The target is an Rv3235 family protein from Dermatophilus congolensis, possibly a single domain of it. The site spans an N-terminal loop, helices bearing hydrophobic and basic side chains, and neighboring strands.

Target sequence: TTATRPTEPEILPPAENYVGRLAVTLFEVLRGRRPLSTLARFVSPKIHGSLDRRRHRAGSTMKIKPVRLRTVVGSTPKNGTYDAAVILEEEGIIHTMALRITQNRGRWIVTELYLD

Starting antibody Fv: VH: EVQLVESGGGLVQPGGSLRLSCAASGFYFSTYTMNWVRQAPGKGLEWVGEIKDELNIYTTHYAESVKGRFTISRDDSKNSLYLQMNSLKTEDTAVYYCARMIDGIINGRYTYLYFDPWGQGTTVTVSS VL: DIVMTQTPLSLSVTPGQPASISCKSSQSLVDSNGNTLLNWVLQKPGQSPQRLIYEASNRASGVPDRFSGSGSGTDFTLKISRVEAEDVGVYYCMQQLGLKTFGQGTKLEIK

Co-folded model of the target and the binder:
């Protein structure tokens, strides 16, 4: 019997649509609402260390606050890399991220991260 | 080519159990939220539930009509989505579809857009 | 639960003529960001459902421009400017503001 396998390459979501997911998730980790371990396969070791140093540790009670992705502006400086500036809003307060995502092993990986 | 193929449907007695599978191909399965939708004979569509992607830690949500009886799971290493159905009732008789959720940015906000693709469906009949 | 009500439940149209389908929700489908979380889905005879309209008015990829969606808050309309034979099937509206729910469906036939 022949095994049925895809004959076409697997395709990652377009970077411009995906980077927003990563930005919101990074923000949640920084605010202590989401364990850093859940991002281990989505960030480089450098960024993992940076997040660990910067994040708010989870307290005894943490009110869940909606986060709104206001703006994503980005460009593709080279094949497999996307640079984005992301504006987030939480309870009327604006937060800014700049990040680089790079294709690696079937994932978009955060390889650079800059916070306001 | 992007495909979803359901399997595992059949005839089962009320109170019984059945497990449906959905085989995915042609895309990075782990990056998409997946859904089950059903359609009773001669009736309209009914959403059953969802399971989110790896980045969103596989969070699940269910329609009230199936909560506590149905469990959605996935195995990203096998590109497979599952629906475990327990305590089946005659009103669970339907064609069951799996569907991939397409997402994007609308008005600056990441959100879900629409289901694409849908599978061909697998038939579950719950009858004495 | 958000209830979705479609009218008419059945529609018979002469080829080349327009068609209009109404969908009403039991509560506003506008989220806190101003997005309208209303989709339209088409199921052709003997086929699985397929994408049609998202966010009330945006055509999904590959959908002909004779299909248009409109509406606000709780009242939504799908229009087909000139019905063609391949447009036959059942049209469903669906909300995704809360847990997802579909309307009853509107069967479009050619007379």
């Amino acid at each position: 019997t022949t095994a049925t396998r895809p004959t076409e390459p697997e395709i990652l979501p377009p970077a411009e649509n995906y980077v927003g997911r990563l930005a919101v998730t990074l923000f949640e980790v920084l605010r202590g609402r989401r364990p850093l371990s859940t991002l281990a396969r989505f960030v480089s070791p450098k960024i993992h260390g940076s997040l660990d140093r910067r994040r708010h540790r989870a307290g005894s009670t943490m009110k869940i606050k909606p986060v709104r992705l206001r703006t994503v502006v980005g460009s593709t400086p080279k094949n497999g890399t996307y640079d984005a500036a992301v504006i987030l809003e939480e309870e009327g307060i604006i937060h800014t991220m700049a990040l680089r995502i790079t294709q690696n092993r079937g994932r978009w990986i955060v390889t650079e991260l800059y916070l306001d | 080519e992007v495909q979803l193929v359901e399997s595992g449907g059949g005839l089962v007695q009320p109170g019984g159990s059945l497990r449906l599978s959905c085989a995915a191909s042609g895309f990075y399965f782990s990056t998409y939220t997946m859904n089950w939708v059903r359609q009773a004979p001669g009736k309209g569509l009914e959403w059953v539930g969802e399971i989110k992607d790896e980045l969103n830690i596989y969070t699940t949500h269910y329609a009230e009509s199936v909560k506590g009886r149905f469990t959605i799971s996935r195995d990203d290493s096998k590109n497979s989505l599952y629906l475990q159905m327990n305590s089946l009732k005659t009103e669970d008789t339907a064609v069951y579809y799996c569907a991939r959720m397409i997402d994007g940015i609308i008005n600056g906000r990441y959100t879900y857009l629409y289901f694409d693709p849908w599978g061909q469906g697998t038939t579950v009949t719950v009858s004495s | 639960d958000i209830v979705m009500t479609q009218t008419p439940l059945s529609l018979s149209v002469t080829p080349g003529q327009p068609a209009s389908i109404s969908c009403k929700s039991s509560q506003s489908l506008v989220d806190s960001n101003g997005n309208t979380l209303l989709n339209w889905v088409l199921q052709k005879p003997g086929q699985s459902p397929q994408r049609l309209i998202y966010e009330a008015s945006n055509r999904a990829s590959g959908v002909p421009d004779r299909f248009s969606g409109s509406g606000s808050g709780t009242d939504f309309t799908l229009k087909i400017s000139r019905v063609e034979a391949e447009d036959v099937g059942v049209y469903y509206c669906m909300q995704q503001l809360g847990l997802k729910t579909f309307g009853q469906g509107t069967k479009l036939e050619i007379k």

Numbering is sequential along each chain rather than by an antibody scheme. All structures and effects on binding are computed predictions, not measurements.

Design 1 makes heavy-chain E54N/R109N. Glu54 forms salt bridges with target Arg41 and Arg107 and rests against Phe42, while heavy-chain Arg109 has no steady partner. The predicted binding call is a large loss. The variant cannot be placed reliably on the target, plausibly because a shorter, neutral amide cannot replace the salt bridges. The starting Fv remains the working design.

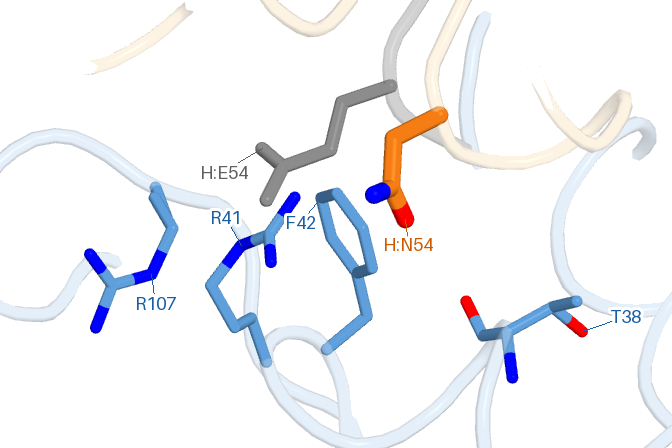
Heavy-chain E54N (old side chain gray, new orange) with target Arg41, Phe42 and Arg107 (blue). In every panel, a dashed line is a polar contact in that particular model; some don't hold up in repeat predictions, and the text doesn't count them.

Design 2 makes heavy-chain L55I/D103E. Leu55 sits among target Tyr18, Arg21, Leu22, Thr25 and Phe42, and heavy-chain Asp103 pairs with that same arginine. Applied to the working design, these substitutions strongly disfavor predicted binding. No dependable pose emerges. Both preserve chemical character, so altered branching or length is the likely problem.

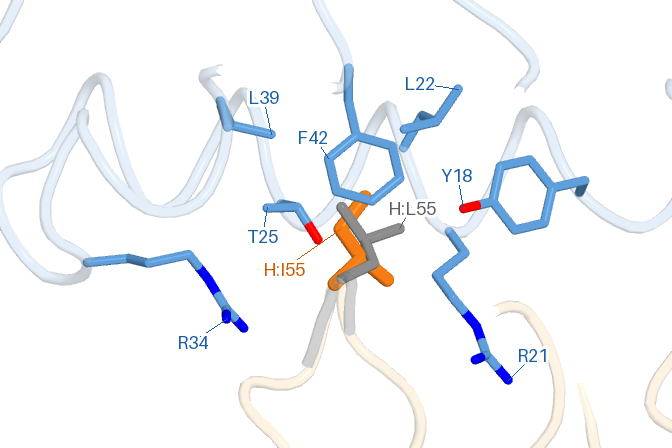
Heavy-chain L55I with target Tyr18, Arg21, Leu22 and Phe42.

Design 3 makes heavy-chain Y28G/I106L. In CDR-H1, Tyr28 lies against target Glu10, Ile11, Leu12 and Gly106; heavy-chain Ile106 has no lasting contact. The computed result for binding is a gain, and this becomes the working design. Gly28 only grazes the target, and heavy-chain Tyr32 leaves target Pro13. However, heavy-chain Thr31 reaches target Tyr18, and heavy-chain Gly108 gains a backbone hydrogen bond with target Val72. Removing the ring may let the loops settle better, though neither substitution is tested alone.

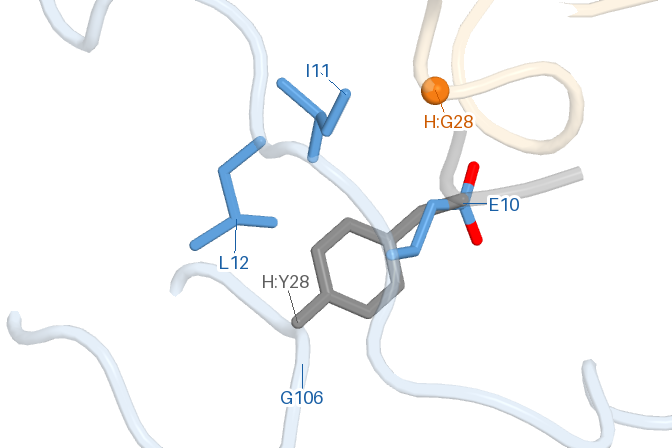
Heavy-chain Y28G with target Glu10, Ile11, Leu12 and Gly106.

Design 4 makes heavy-chain T31Y/D103N/G104K. Thr31 touches target Pro13 and Tyr18, Asp103 pairs with target Arg21, and Gly104 brushes target Asn17. With these introduced, the predicted verdict is improvement, and all are kept. Tyr31 adds contacts with target Glu10 and Leu12 and hydrogen-bonds to the backbone of target Trp108. Lys104 lies against target Asn17, while Asn103 gives up the salt bridge. The broader packing probably outweighs that loss.

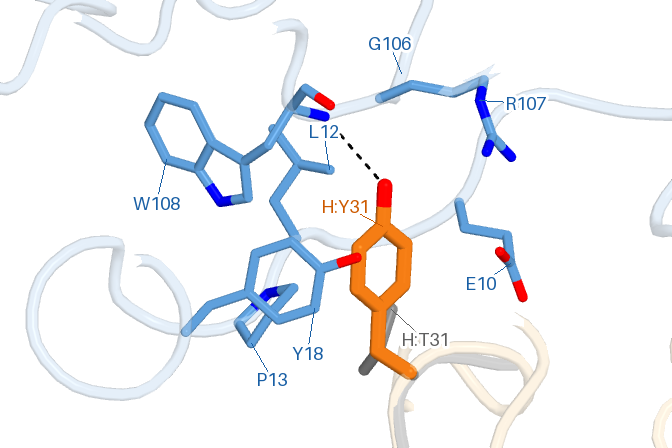
Heavy-chain T31Y with target Glu10, Leu12, Pro13, Tyr18 and Trp108.

Design 5 makes heavy-chain G28H/F29K and light-chain S32E. The backbones of Gly28 and Phe29 now hydrogen-bond to target Ile11 and Glu10, respectively, and light-chain Ser32 bonds to target Arg68. This binder is expected to bind less avidly than the working design. The pose shifts, those bonds disappear, and heavy-chain Ser30 and Tyr31 lose target Glu10. The CDR-H1 substitutions may disturb a close backbone fit, and the new glutamate forms no compensating salt bridge.

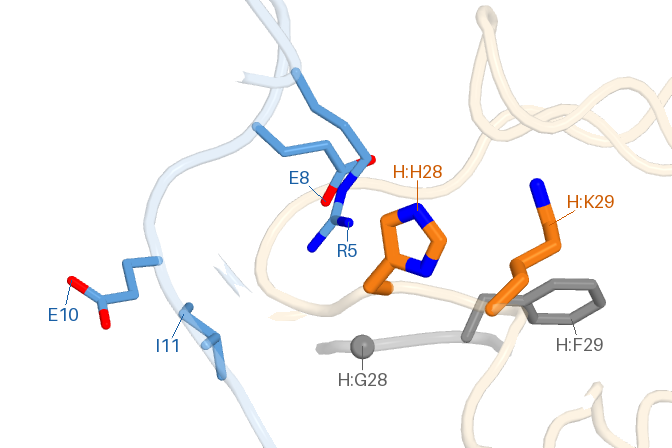
Heavy-chain G28H/F29K with target Glu8, Glu10 and Ile11.

Design 6 makes heavy-chain E54Y/L55E, replacing the CDR-H2 residues that engage target Arg41, Arg107 and the patch around Phe42. The modelled binding call is a large loss. No trustworthy complex results, probably because the pair removes salt bridges and pushes a charge into largely hydrophobic surroundings.

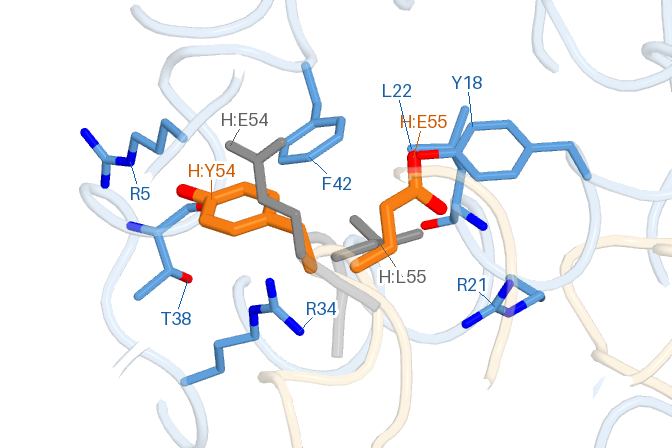
Heavy-chain E54Y/L55E, overlaid on the earlier pose, with target Tyr18, Arg21, Leu22 and Phe42.

Design 7 makes heavy-chain Y31F/Y58T/G108Y. Tyr31 bonds to target Trp108, Tyr58 touches target Ala3, and Gly108 shares a backbone bond with target Val72. Applied to the working design, the set is predicted to disfavor binding sharply. Its placement is uncertain; the missing hydroxyl at 31, lost packing at 58 or added bulk at 108 could each contribute.

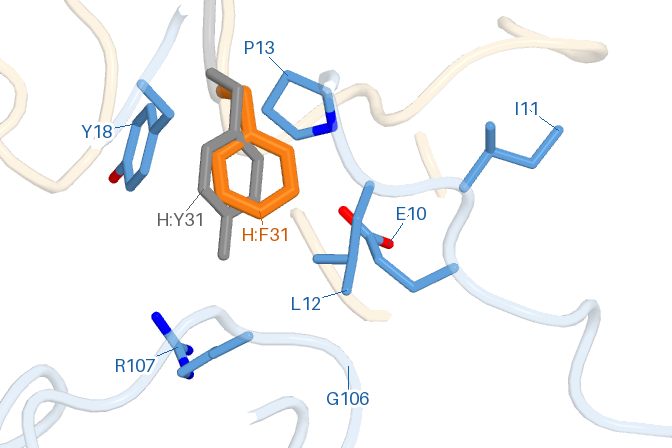
Heavy-chain Y31F with target Glu10, Leu12, Pro13 and Tyr18.

Design 8 makes heavy-chain S30G/E54Q. Ser30 touches target Pro6 and hydrogen-bonds to target Glu10, while Glu54 holds its target arginines. When binding is computed, the result is a large loss relative to the working design. There is no reliable pose to inspect. Glutamine keeps glutamate's length, which suggests that charge matters, although losing the serine hydroxyl may also hurt.

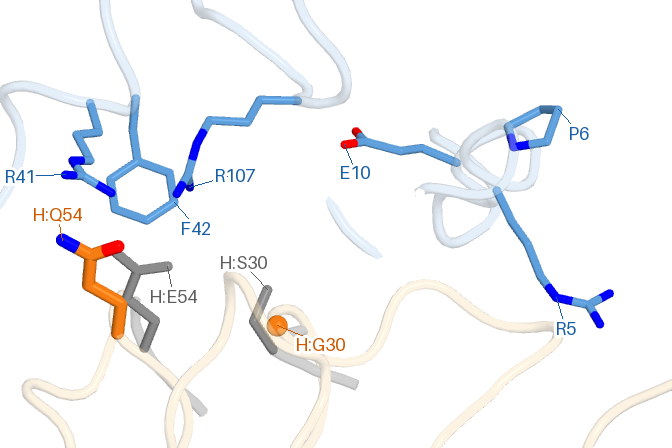
Heavy-chain S30G/E54Q with target Pro6, Glu10, Arg41 and Arg107.

Design 9 makes heavy-chain F27M/F29L/L55I. Phe27 skims target Ile11, the Phe29 backbone bonds to target Glu10, and Leu55 occupies the hydrophobic patch. If these are introduced, the predicted verdict is severe impairment. The binder finds no well-defined position. L55I is shared with design 2, making it a suspect, but replacing the phenylalanines could also reshape CDR-H1.

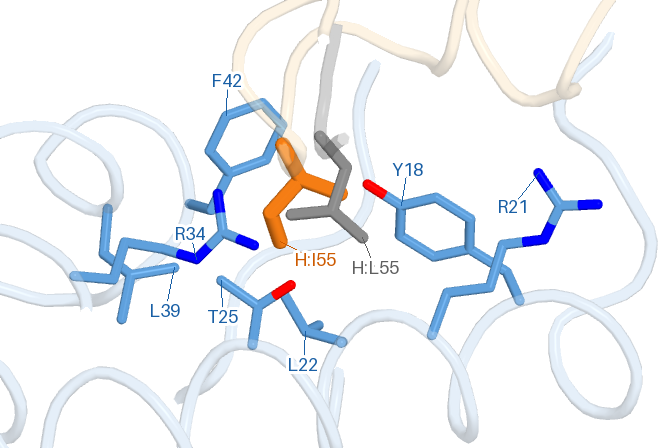
Heavy-chain L55I with target Tyr18, Leu22, Thr25 and Phe42.

Design 10 makes heavy-chain T33S/N56I/T111S. Neither threonine has a steady target contact, and Asn56 only brushes target Arg21 and Arg34. This binder is expected to bind more avidly than the working design, and replaces it. Ile56 lightly touches target Arg21 and Thr25, and the serines make no lasting contact. The contacts do not explain the gain.

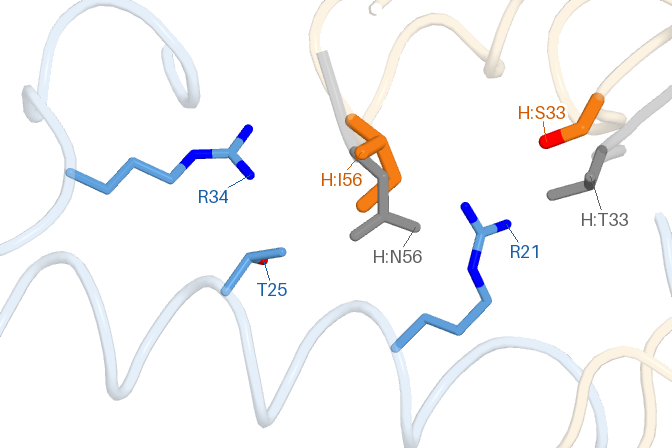
Heavy-chain T33S/N56I with target Arg21, Thr25 and Arg34.

Design 11 makes heavy-chain G28Y/Y31T, restoring the starting residues. Gly28 bonds to the backbone of target Ile11, and Tyr31 covers target Glu10, Leu12, Pro13 and Tyr18. The predicted binding call is a large loss. No convincing complex forms, which supports a role for at least one of these CDR-H1 positions in the earlier gains.

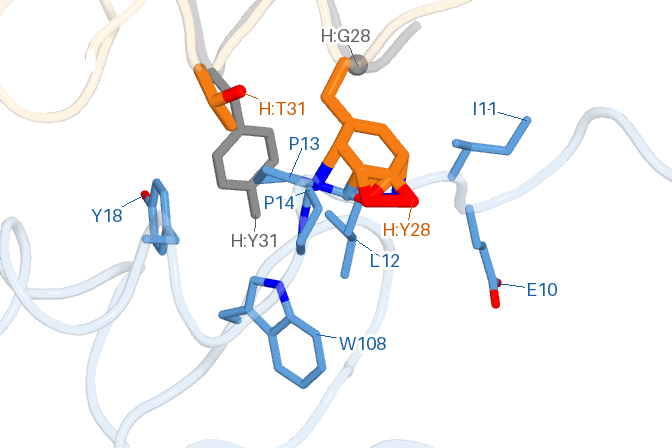
Heavy-chain G28Y/Y31T with target Ile11, Pro13, Tyr18 and Trp108.

Design 12 makes heavy-chain N103Y/I105L in CDR-H3. Asn103 grazes target Asn17 and Arg21, while Ile105 loosely meets target Glu16, Asn17, Leu69 and Val72. Applied to the working design, the pair favors predicted binding and is carried forward. Leu105 settles against target Glu16 and Val72, its backbone bonding to Asn17. Light-chain Ser32 and Asn33 gain hydrogen bonds to target Arg68 and Arg70, respectively. Heavy-chain Tyr103 makes little contact, so leucine's shape is the likelier cause, though it is not isolated.

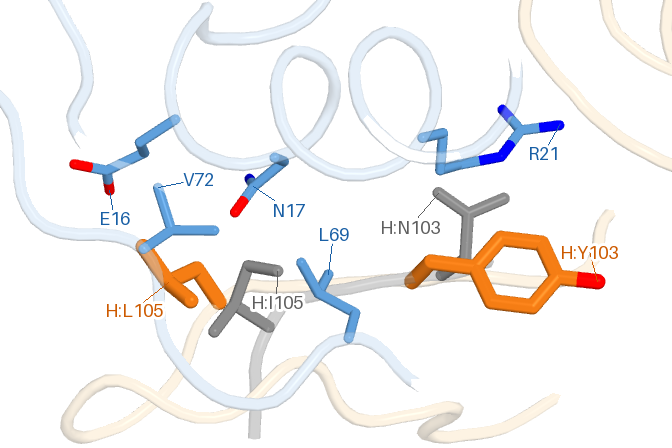
Heavy-chain N103Y/I105L with target Glu16, Asn17 and Val72.

Design 13 makes heavy-chain G28R/L55F/Y58T. The old residues meet target Ile11, the hydrophobic patch and Ala3, respectively. The computed result for binding is a large loss against the working design. The pose is unresolved; phenylalanine may be too bulky for the patch, and arginine may obstruct the CDR-H1 backbone's approach.

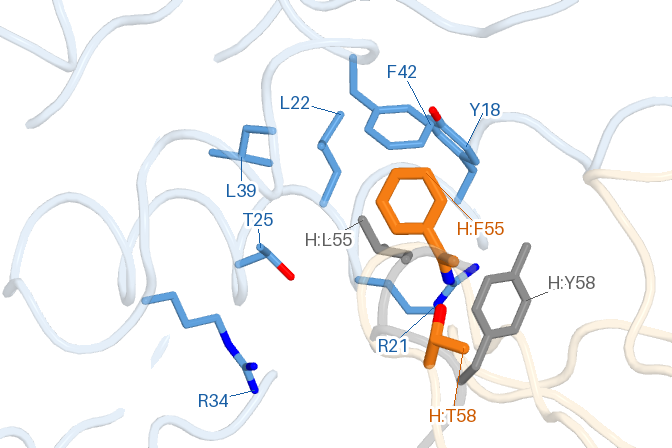
Heavy-chain L55F/Y58T with target Tyr18, Leu22, Thr25 and Phe42.

Design 14 makes heavy-chain G28D/Y31A/Y58F. Gly28 bonds to target Ile11, Tyr31 spans the target surface around Pro13 and Trp108, and Tyr58 touches target Ala3. With these introduced, the predicted verdict is severe impairment. No credible pose appears. Losing the Tyr31 ring and adding a side chain at 28 are plausible causes.

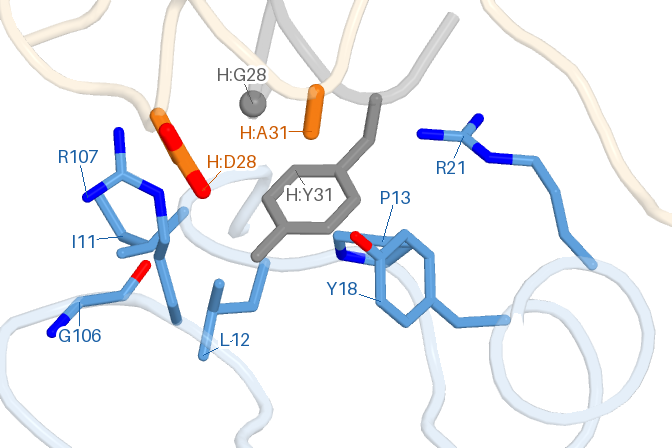
Heavy-chain G28D/Y31A with target Ile11, Leu12, Pro13 and Tyr18.

The best overall is design 12, predicted to bind far better than the start through a confidently modelled interface. Relative to the start, it carries heavy-chain Y28G/T31Y/T33S/N56I/D103Y/G104K/I105L/I106L/T111S.

Final sequence: VH: EVQLVESGGGLVQPGGSLRLSCAASGFGFSYYSMNWVRQAPGKGLEWVGEIKDELIIYTTHYAESVKGRFTISRDDSKNSLYLQMNSLKTEDTAVYYCARMIYKLLNGRYSYLYFDPWGQGTTVTVSS VL: DIVMTQTPLSLSVTPGQPASISCKSSQSLVDSNGNTLLNWVLQKPGQSPQRLIYEASNRASGVPDRFSGSGSGTDFTLKISRVEAEDVGVYYCMQQLGLKTFGQGTKLEIK

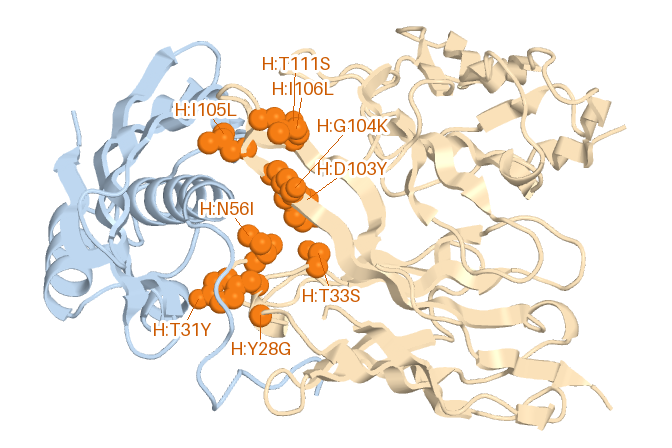
The final complex, target pale blue and binder pale orange, with side chains that differ from the start as orange spheres.

The predictions favor an interface carried mainly by the heavy chain. In CDR-H2, they favor acids at 53 and 54, facing target Arg21, Arg41 and Arg107, and leucine at 55 in the hydrophobic patch. In CDR-H1, they favor glycine at 28, a small hydrogen-bonding serine at 30 and tyrosine at 31 along the target's N-terminal loop, which heavy-chain framework residues 73 to 77 also hold. Heavy-chain Lys104, Leu105 and Tyr110 supply packing around target Asn17, Leu69 and Val72, while small polar residues at light-chain 32 and 33 meet target Arg68 and Arg70.

The changes to avoid, all in the heavy chain, are removing the charge at 54, altering the leucine at 55 even to isoleucine, adding a side chain at 28 and replacing Tyr31. Each warning is inferred from substitutions made in combination.